Engineer: The target is isoform 2 of beta-glucosidase 20, possibly just one domain of it: MAQGCYDTGILPPNHCSYPFGNNCTGGNSTVEPYLFIHHNLLAHASAVRLYREKYQVAQKGIIGINMYSLWFYPLTDSAEDIGATERAKQFMYGWILHPLVFGDYPETIKKVVGSRLPFFSNHESELVTNAFDFIGLNHYSSVYTSNNNNVVKAPLQDLTADIATLFRGSKFVQICFYCVFF

The starting binder is a nanobody, numbered sequentially: EVQLVESGGGLVQPGGSLRLSCAASGRISDSYNPAWFRQAPGQEREFVAGILQLIDFTLYADSVRGRFTNSRDNSKNTLYLQMNSLRAEDTAVYYCAAINDPSLKGLLKPKGYQYWGQGTLVTVSS

Predicted starting complex, target first:
Amino acid sequence: MAQGCYDTGILPPNHCSYPFGNNCTGGNSTVEPYLFIHHNLLAHASAVRLYREKYQVAQKGIIGINMYSLWFYPLTDSAEDIGATERAKQFMYGWILHPLVFGDYPETIKKVVGSRLPFFSNHESELVTNAFDFIGLNHYSSVYTSNNNNVVKAPLQDLTADIATLFRGSKFVQICFYCVFF
Amino acid sequence: EVQLVESGGGLVQPGGSLRLSCAASGRISDSYNPAWFRQAPGQEREFVAGILQLIDFTLYADSVRGRFTNSRDNSKNTLYLQMNSLRAEDTAVYYCAAINDPSLKGLLKPKGYQYWGQGTLVTVSS
């Protein structure tokens, strides 16, 4: 969602910026994917706190968050491709899960993104921590992952450049394993 | 039933490395999430790393991030913790644990874990 909507601009609202996307309706590819996730985490956490405070005791329901997932395989056994695979997992899973579990973004993402990454205030960190009763996974496909050796340090960096990985060919595996209701 | 056995602990100098192993008796099903905890003398058990098996993803405690790495050998039903750049504060008994509850709410808390190894001592001497 963040990449397609706010980096490459191929999904509505088609936000992107030159040179990272085409036919952009507006936006900034260097920051908007990070703002999108940040605001979604805070909005979700606020909804969870409201549900727990006002409705959950009476309704006895559960509230959770859904994530897209992919299987990442290194293209080769090289250290570069193994490292790129771990980086891709951090941007796919760590970006969402680390705030929900620890109340902050993973160090890997903080280091790569720098000042373009929003930060959680102490209040916001408390708000997002444990803001779920379950996590649902939508599993789409498998990808082979290699390090993008052609990422040039530039004044402008987008989400795709920050990940610095190439994906090729899917070993398609469609598993809806856990819409997990606890 | 799952039985967990840790090994690989020992004495190491600051800045050194160790690799811990956690062997499971029988197959660990995909519904279990393994984790490493550690306990220093006089302290509570603290979370080190947890593995979400369904997406093959490890969450690391901030105190160990960048220094510790999980890996698996499925042919041997064994989980590894590679510990690099060891510090005196890493001295502890290290425990392998597993939880049959994919909820992440209890990931950091020892209370929710159903299976535990006996622990392996890591001493980082200055």

Analyst: Every structure and outcome here is a computed prediction, and nothing has been measured.

Engineer: What happens when the binder takes p.Leu54Ile in CDR2 and p.Asp101Ser in CDR3?

Analyst: Predicted binding is essentially unchanged, so the start remains the baseline. Ile54 rests against target Tyr178 just as leucine does, and Ser101 gives up only a glancing touch on target Phe182.

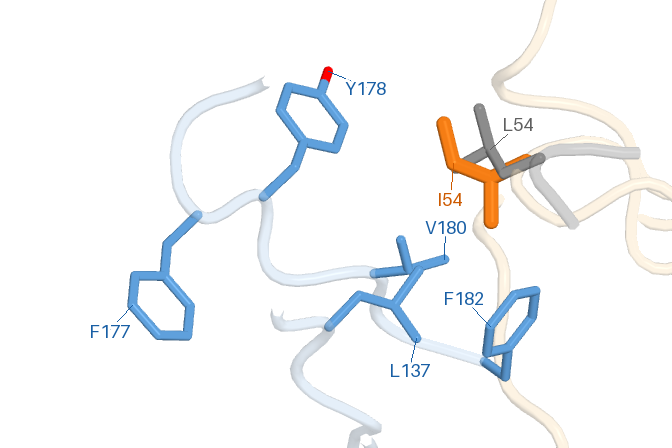
p.Leu54Ile near target Tyr178, with the old side chain gray, the new one orange and target residues blue. Each close-up shows one of several predicted models, with close polar atoms joined by dashes; the description keeps to bonds found in a majority of the models.

Engineer: And p.Leu54Ile with p.Ile55Leu and p.Pro102Thr?

Analyst: That ranks higher, and all three carry into the new baseline. Ile54 now meets target Cys179 and Phe181, while Leu55 keeps target Tyr93 and Leu137. Thr102 trades proline's packing on target Phe182 for a backbone hydrogen bond, and binder Lys105 gains packing there. Unlike proline, threonine has a backbone NH, which may help, though no change is isolated.

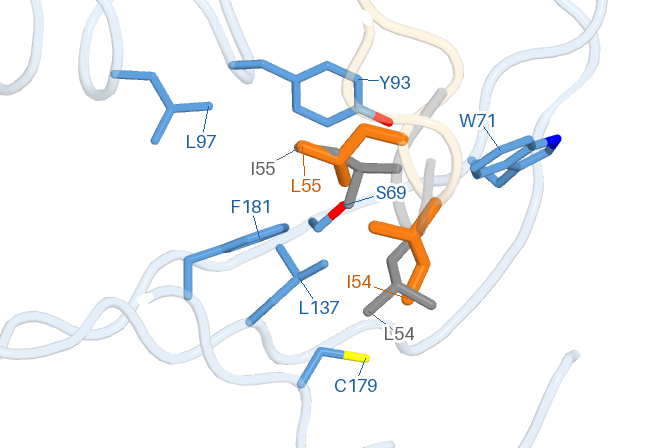
p.Ile55Leu and p.Leu54Ile near target Tyr93, Leu137, Cys179 and Phe181.

Engineer: Next come p.Leu55Ile, p.Thr102Gly and p.Lys105Leu.

Analyst: Predicted affinity falls sharply. Ile55 loses target Leu137, and Gly102 holds no lasting contact. Lys105 forms a salt bridge with target Asp133 and hydrogen bonds to the backbones of Phe132 and Phe182; leucine merely leans on Asp133. Putting a greasy side chain against that charge plausibly contributes.

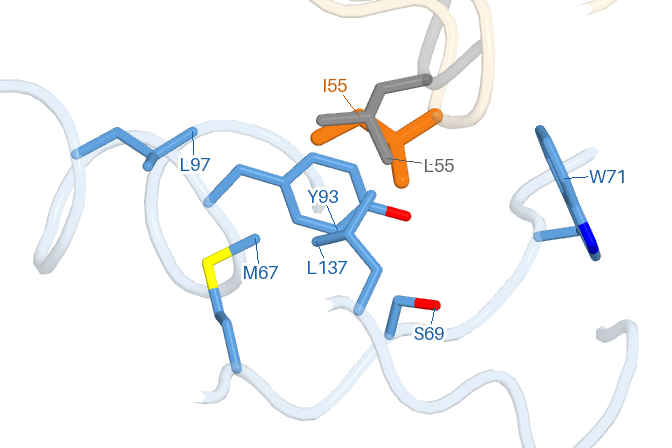
p.Leu55Ile near target Tyr93 and Leu137.

Engineer: What about p.Phe57Tyr in CDR2 with p.Leu108Ile in CDR3?

Analyst: The pair ranks lower. Tyr57 keeps phenylalanine's seat on the target helix at Lys89, Gln90, Tyr93 and Gly94, adding Leu97 and hydrogen bonds to Gln90 and Gly94. But Ile108 retains only Phe102 of the target's Val101–Phe102 patch, and binder Thr102 loses its backbone bond. Those losses may outweigh the additions.

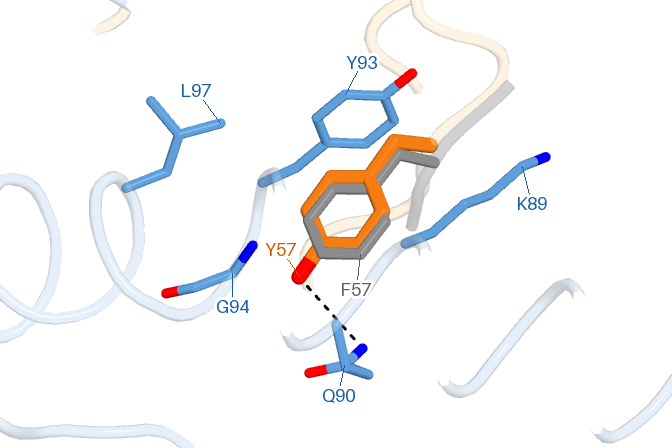
p.Phe57Tyr near target Gln90, Tyr93 and Gly94.

Engineer: Suppose p.Phe57Tyr comes with p.Leu52Tyr and p.Ser103Tyr.

Analyst: Predicted binding is greatly reduced. Tyr57 again bonds to target Gln90, while Tyr52 and Tyr103 replace faint touches with packing on target Leu97 and Phe134. Yet binder Thr102, Leu104 and Lys105 lose contacts with target Phe182, Val101 and Phe132, respectively. The extra bulk may displace CDR3.

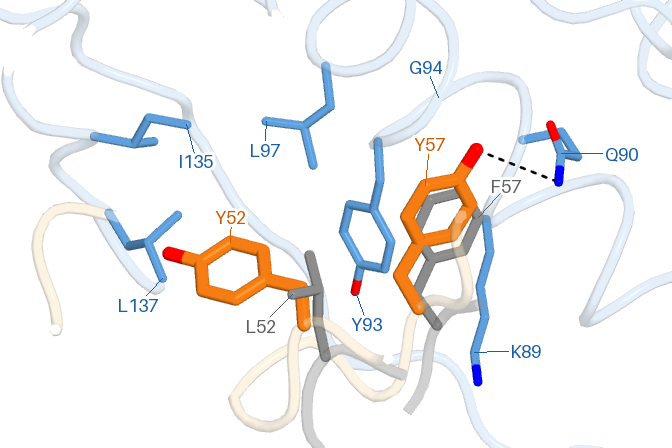
p.Phe57Tyr and p.Leu52Tyr near target Gln90, Tyr93 and Leu97.

Engineer: How do p.Leu55Met, p.Asp56Met and p.Lys105Gly fare?

Analyst: They are predicted to destabilize the complex severely. Met56 drops aspartate's salt bridge and backbone hydrogen bond to target Lys89, and Gly105 cannot pair with target Asp133. The binder shifts, with Met55 leaving target Leu137 for Lys89 and Gly94. Removing a charge pair from each loop probably loosens both.

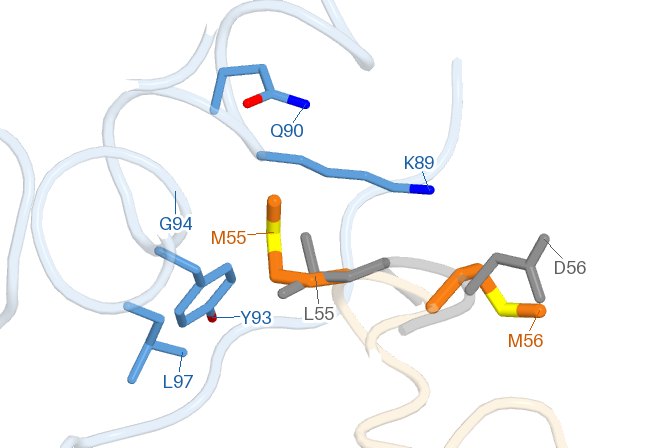
p.Leu55Met and p.Asp56Met near target Lys89 and Tyr93, with the old binder overlaid on the new pose.

Engineer: Then p.Ser29Asp in CDR1, with p.Lys105Arg and p.Gln114Asp in CDR3?

Analyst: This step ranks lower. Positions 29 and 114 make no stable target contact before or after. Arg105 keeps the salt bridge to target Asp133 and, like lysine, sits near the positive target Arg52. However, it loses the packing and hydrogen bonds at target Phe132 and Phe182, suggesting that charge alone is insufficient.

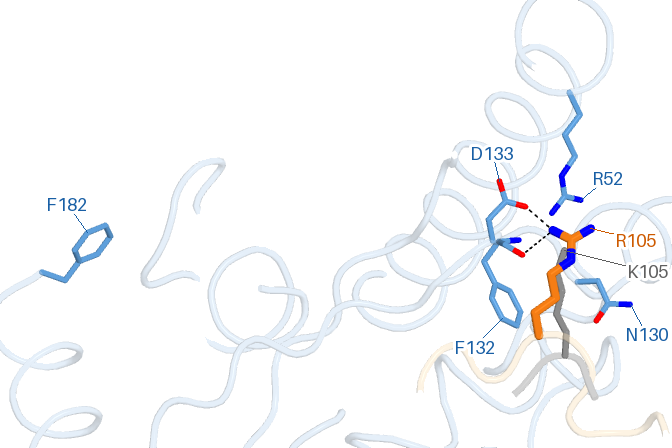
p.Lys105Arg near target Arg52, Phe132, Asp133 and Phe182.

Engineer: What do p.Asp101Tyr and p.Gly112Ala do in CDR3?

Analyst: Predicted affinity rises, and both join the baseline. Position 101 only grazes target Phe181 either way, and 112 stays off the target. Binder Leu55 gains packing on Phe181, while binder Arg65 loses a hydrogen bond to target His98. These contacts don't really explain the gain; an effect on loop shape is possible.

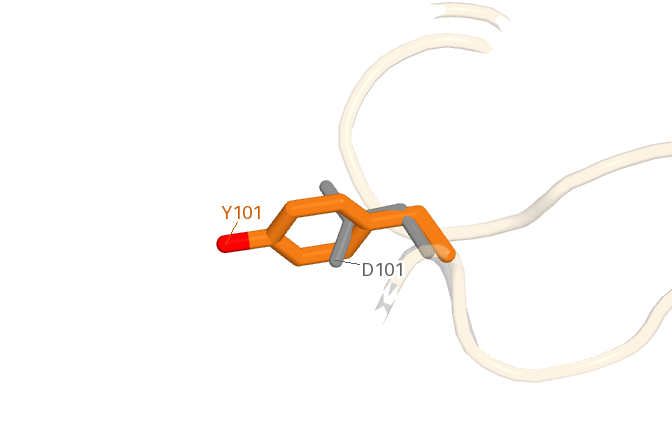
Close-up of p.Asp101Tyr, with no target residue near enough to draw.

Engineer: Now p.Ile54Thr, p.Phe57Met and p.Leu108Phe.

Analyst: Together they rank far lower, and no reliable pose emerges. The baseline has Ile54 on target Cys179, Phe57 along the helix and Leu108 on target Val101 and Phe102. Adding polarity, removing a ring and adding bulk could each disturb that packing.

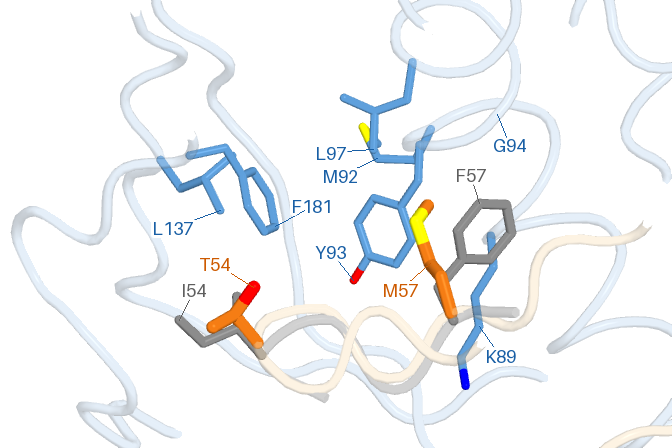
p.Phe57Met and p.Ile54Thr overlaid on the baseline pose, near target Tyr93, Leu137 and Phe181.

Engineer: How about p.Asp56Met, p.Phe57Glu and p.Lys105Asn?

Analyst: The set is predicted to be very harmful, and the binder's placement is uncertain. It removes the charged partners of target Lys89 and Asp133 and substitutes a carboxylate for the ring beside target Tyr93, probably a poor match for that surface.

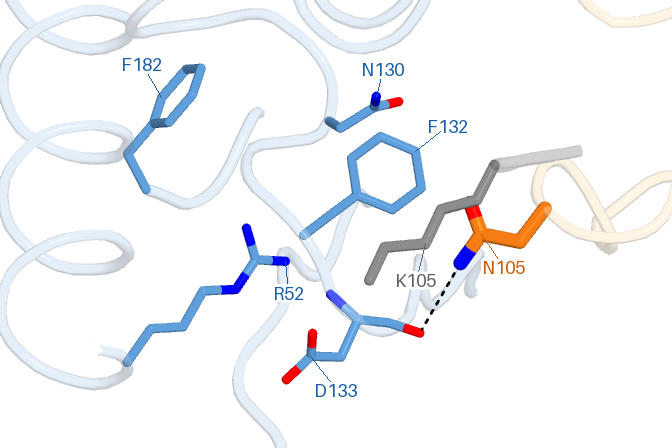
p.Lys105Asn near target Phe132, Asp133 and Phe182.

Engineer: And p.Phe57Leu, p.Leu104Arg and p.Lys105Tyr?

Analyst: Predicted binding is much reduced, again without a trustworthy pose. Leu104 normally nestles among target Val101, Phe132 and Phe181, where arginine's charge would likely be unwelcome. The ring at 57 and the charge at 105 also go, so the cause can't be singled out.

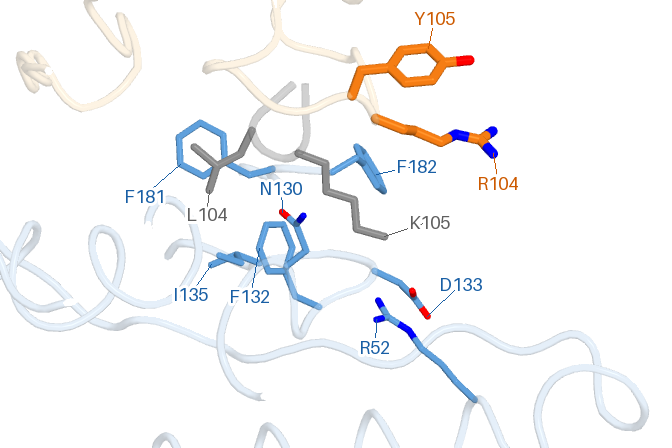
p.Leu104Arg and p.Lys105Tyr overlaid on the baseline pose, near target Phe132, Asp133 and Phe181.

Engineer: What follows from p.Phe57Trp, p.Thr102Met and p.Lys105Leu?

Analyst: Predicted affinity drops steeply, and the binder docks differently. Trp57 leaves target Lys89, Gln90 and Tyr93 for Leu97, His98 and Phe102. Met102 exchanges its Phe182 bond for packing on target His139, and Leu105 only brushes target Gly136 and Leu137. The new nonpolar contacts apparently don't replace the old anchors.

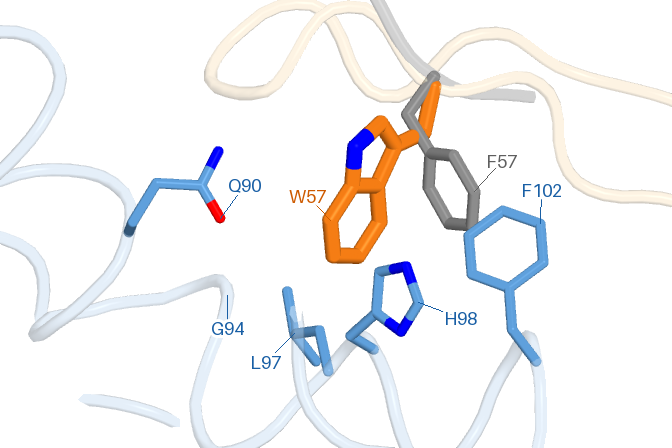
p.Phe57Trp near target Leu97, His98 and Phe102, with the old binder overlaid on the new pose.

Engineer: Take p.Tyr101Lys, p.Leu104Ile and p.Leu108Tyr.

Analyst: That combination ranks lower. Lys101 still skims target Phe181, and Ile104 preserves leucine's contacts while adding target Ile135. Tyr108 gains a hydrogen bond to target Asn130 but loses Phe102, and binder Leu52 comes off Phe181. The lost hydrophobic packing may be the cost.

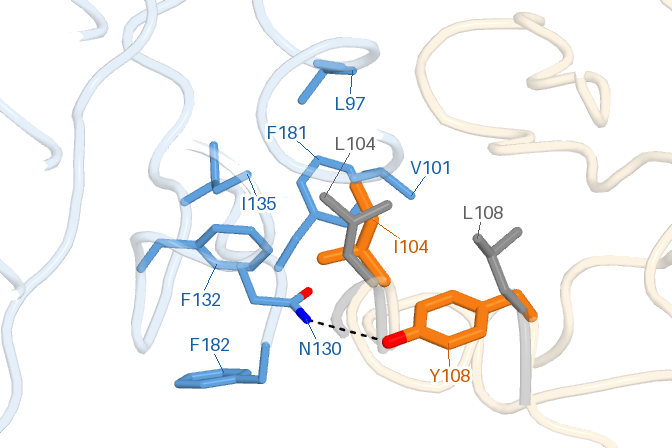
p.Leu104Ile and p.Leu108Tyr near target Val101, Asn130, Phe132 and Ile135.

Engineer: What of p.Ile54Pro, p.Leu55Phe and p.Leu104Met?

Analyst: They are predicted to destabilize the complex markedly. Pro54 and Phe55 meet target Leu137 instead of Cys179 and Phe181. Met104 keeps only target Phe132, and both it and Thr102 lose their backbone bonds to Phe182. All three replacements are nonpolar, so shape seems to matter too.

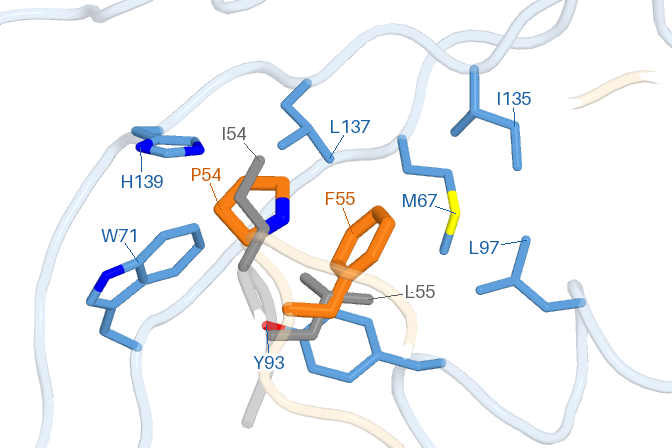
p.Leu55Phe and p.Ile54Pro near target Tyr93 and Leu137.

Engineer: Consider p.Leu52Ile, p.Asp56Glu and p.Leu104Phe.

Analyst: This ranks far below the baseline. Ile52 leaves target Phe181, and Glu56 keeps the backbone bond to target Lys89 but loses the salt bridge despite its matching charge. Phe104 finds no lasting contact, perhaps because the ring fits leucine's niche poorly.

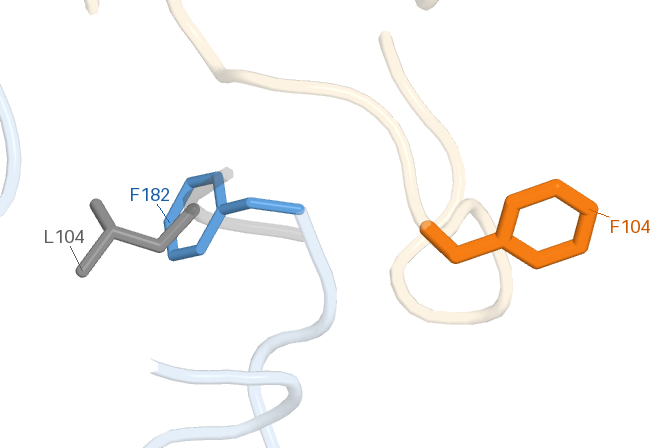
p.Leu104Phe near target Phe182, with the old binder overlaid on the new pose.

Engineer: And p.Tyr101Lys with p.Leu104Arg?

Analyst: A large fall in predicted affinity follows. Arg104 abandons the hydrophobic cluster and just grazes target Ile62, while binder Leu52, Leu55 and Lys101 all come away from target Phe181. Lys101 also appears in the milder loss with Ile104, which points toward arginine without isolating it.

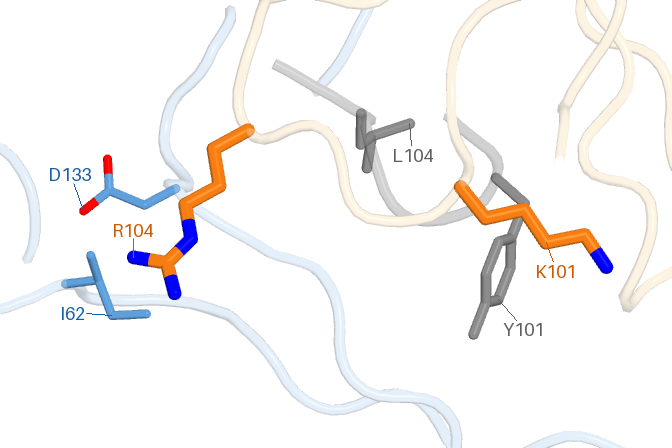
p.Leu104Arg and p.Tyr101Lys near target Ile62 and Asp133, with the old binder overlaid on the new pose.

Engineer: What about p.Asn100Asp and p.Tyr101Ser?

Analyst: They are predicted to be harmless, but without a gain the baseline stays. Position 100 remains off the target, and Ser101 touches target Phe181 as lightly as tyrosine does. The tyrosine ring therefore looks dispensable, at least alongside Asp100.

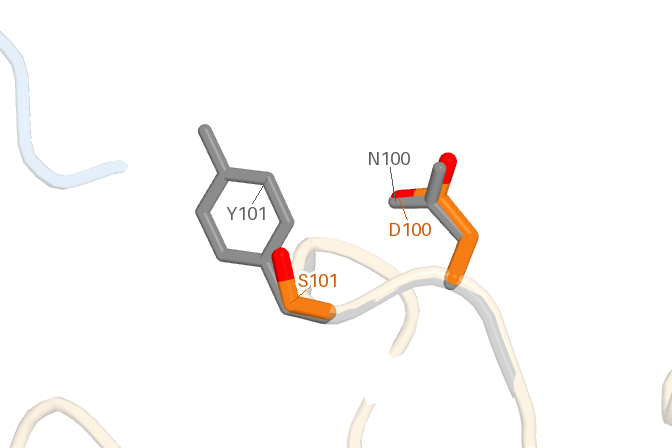
Close-up of p.Tyr101Ser and p.Asn100Asp, with no target residue near enough to draw.

Engineer: Which design is best overall?

Analyst: The one carrying p.Leu54Ile, p.Ile55Leu, p.Asp101Tyr, p.Pro102Thr and p.Gly112Ala. It ranks far higher than the start, with moderate confidence in its predicted interface: EVQLVESGGGLVQPGGSLRLSCAASGRISDSYNPAWFRQAPGQEREFVAGILQILDFTLYADSVRGRFTNSRDNSKNTLYLQMNSLRAEDTAVYYCAAINYTSLKGLLKPKAYQYWGQGTLVTVSS

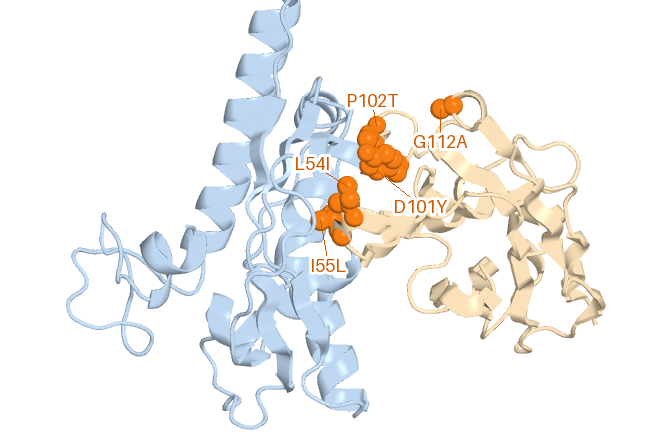
The final complex, with the target pale blue, the binder pale orange and the changed side chains as orange spheres.

Engineer: So what does this target want from a binder?

Analyst: The predictions favor hydrophobic packing held between two salt bridges. In CDR2, that means Phe57 along the target's Lys89–Gly94 helix, aliphatic residues at 52, 54 and 55 against target Cys179, Phe181 and Tyr93, and Asp56 paired with target Lys89. In CDR3, they favor Thr102 and Leu104 bonding through their backbones to target Phe182, with Leu104 among target Val101, Phe132 and Phe181, and Lys105 reaching target Asp133. Binder Leu108, Phe47 and Leu59 cover target Phe102. Positions 100 and 101 look more tolerant.

Since the changes come in groups, individual preferences are inferences. Still, the predictions argue against charge or an aromatic ring at 104, replacing Asp56, Phe57, Lys105 or Leu108 even with close relatives, and adding contacts at the expense of CDR3's backbone bonds.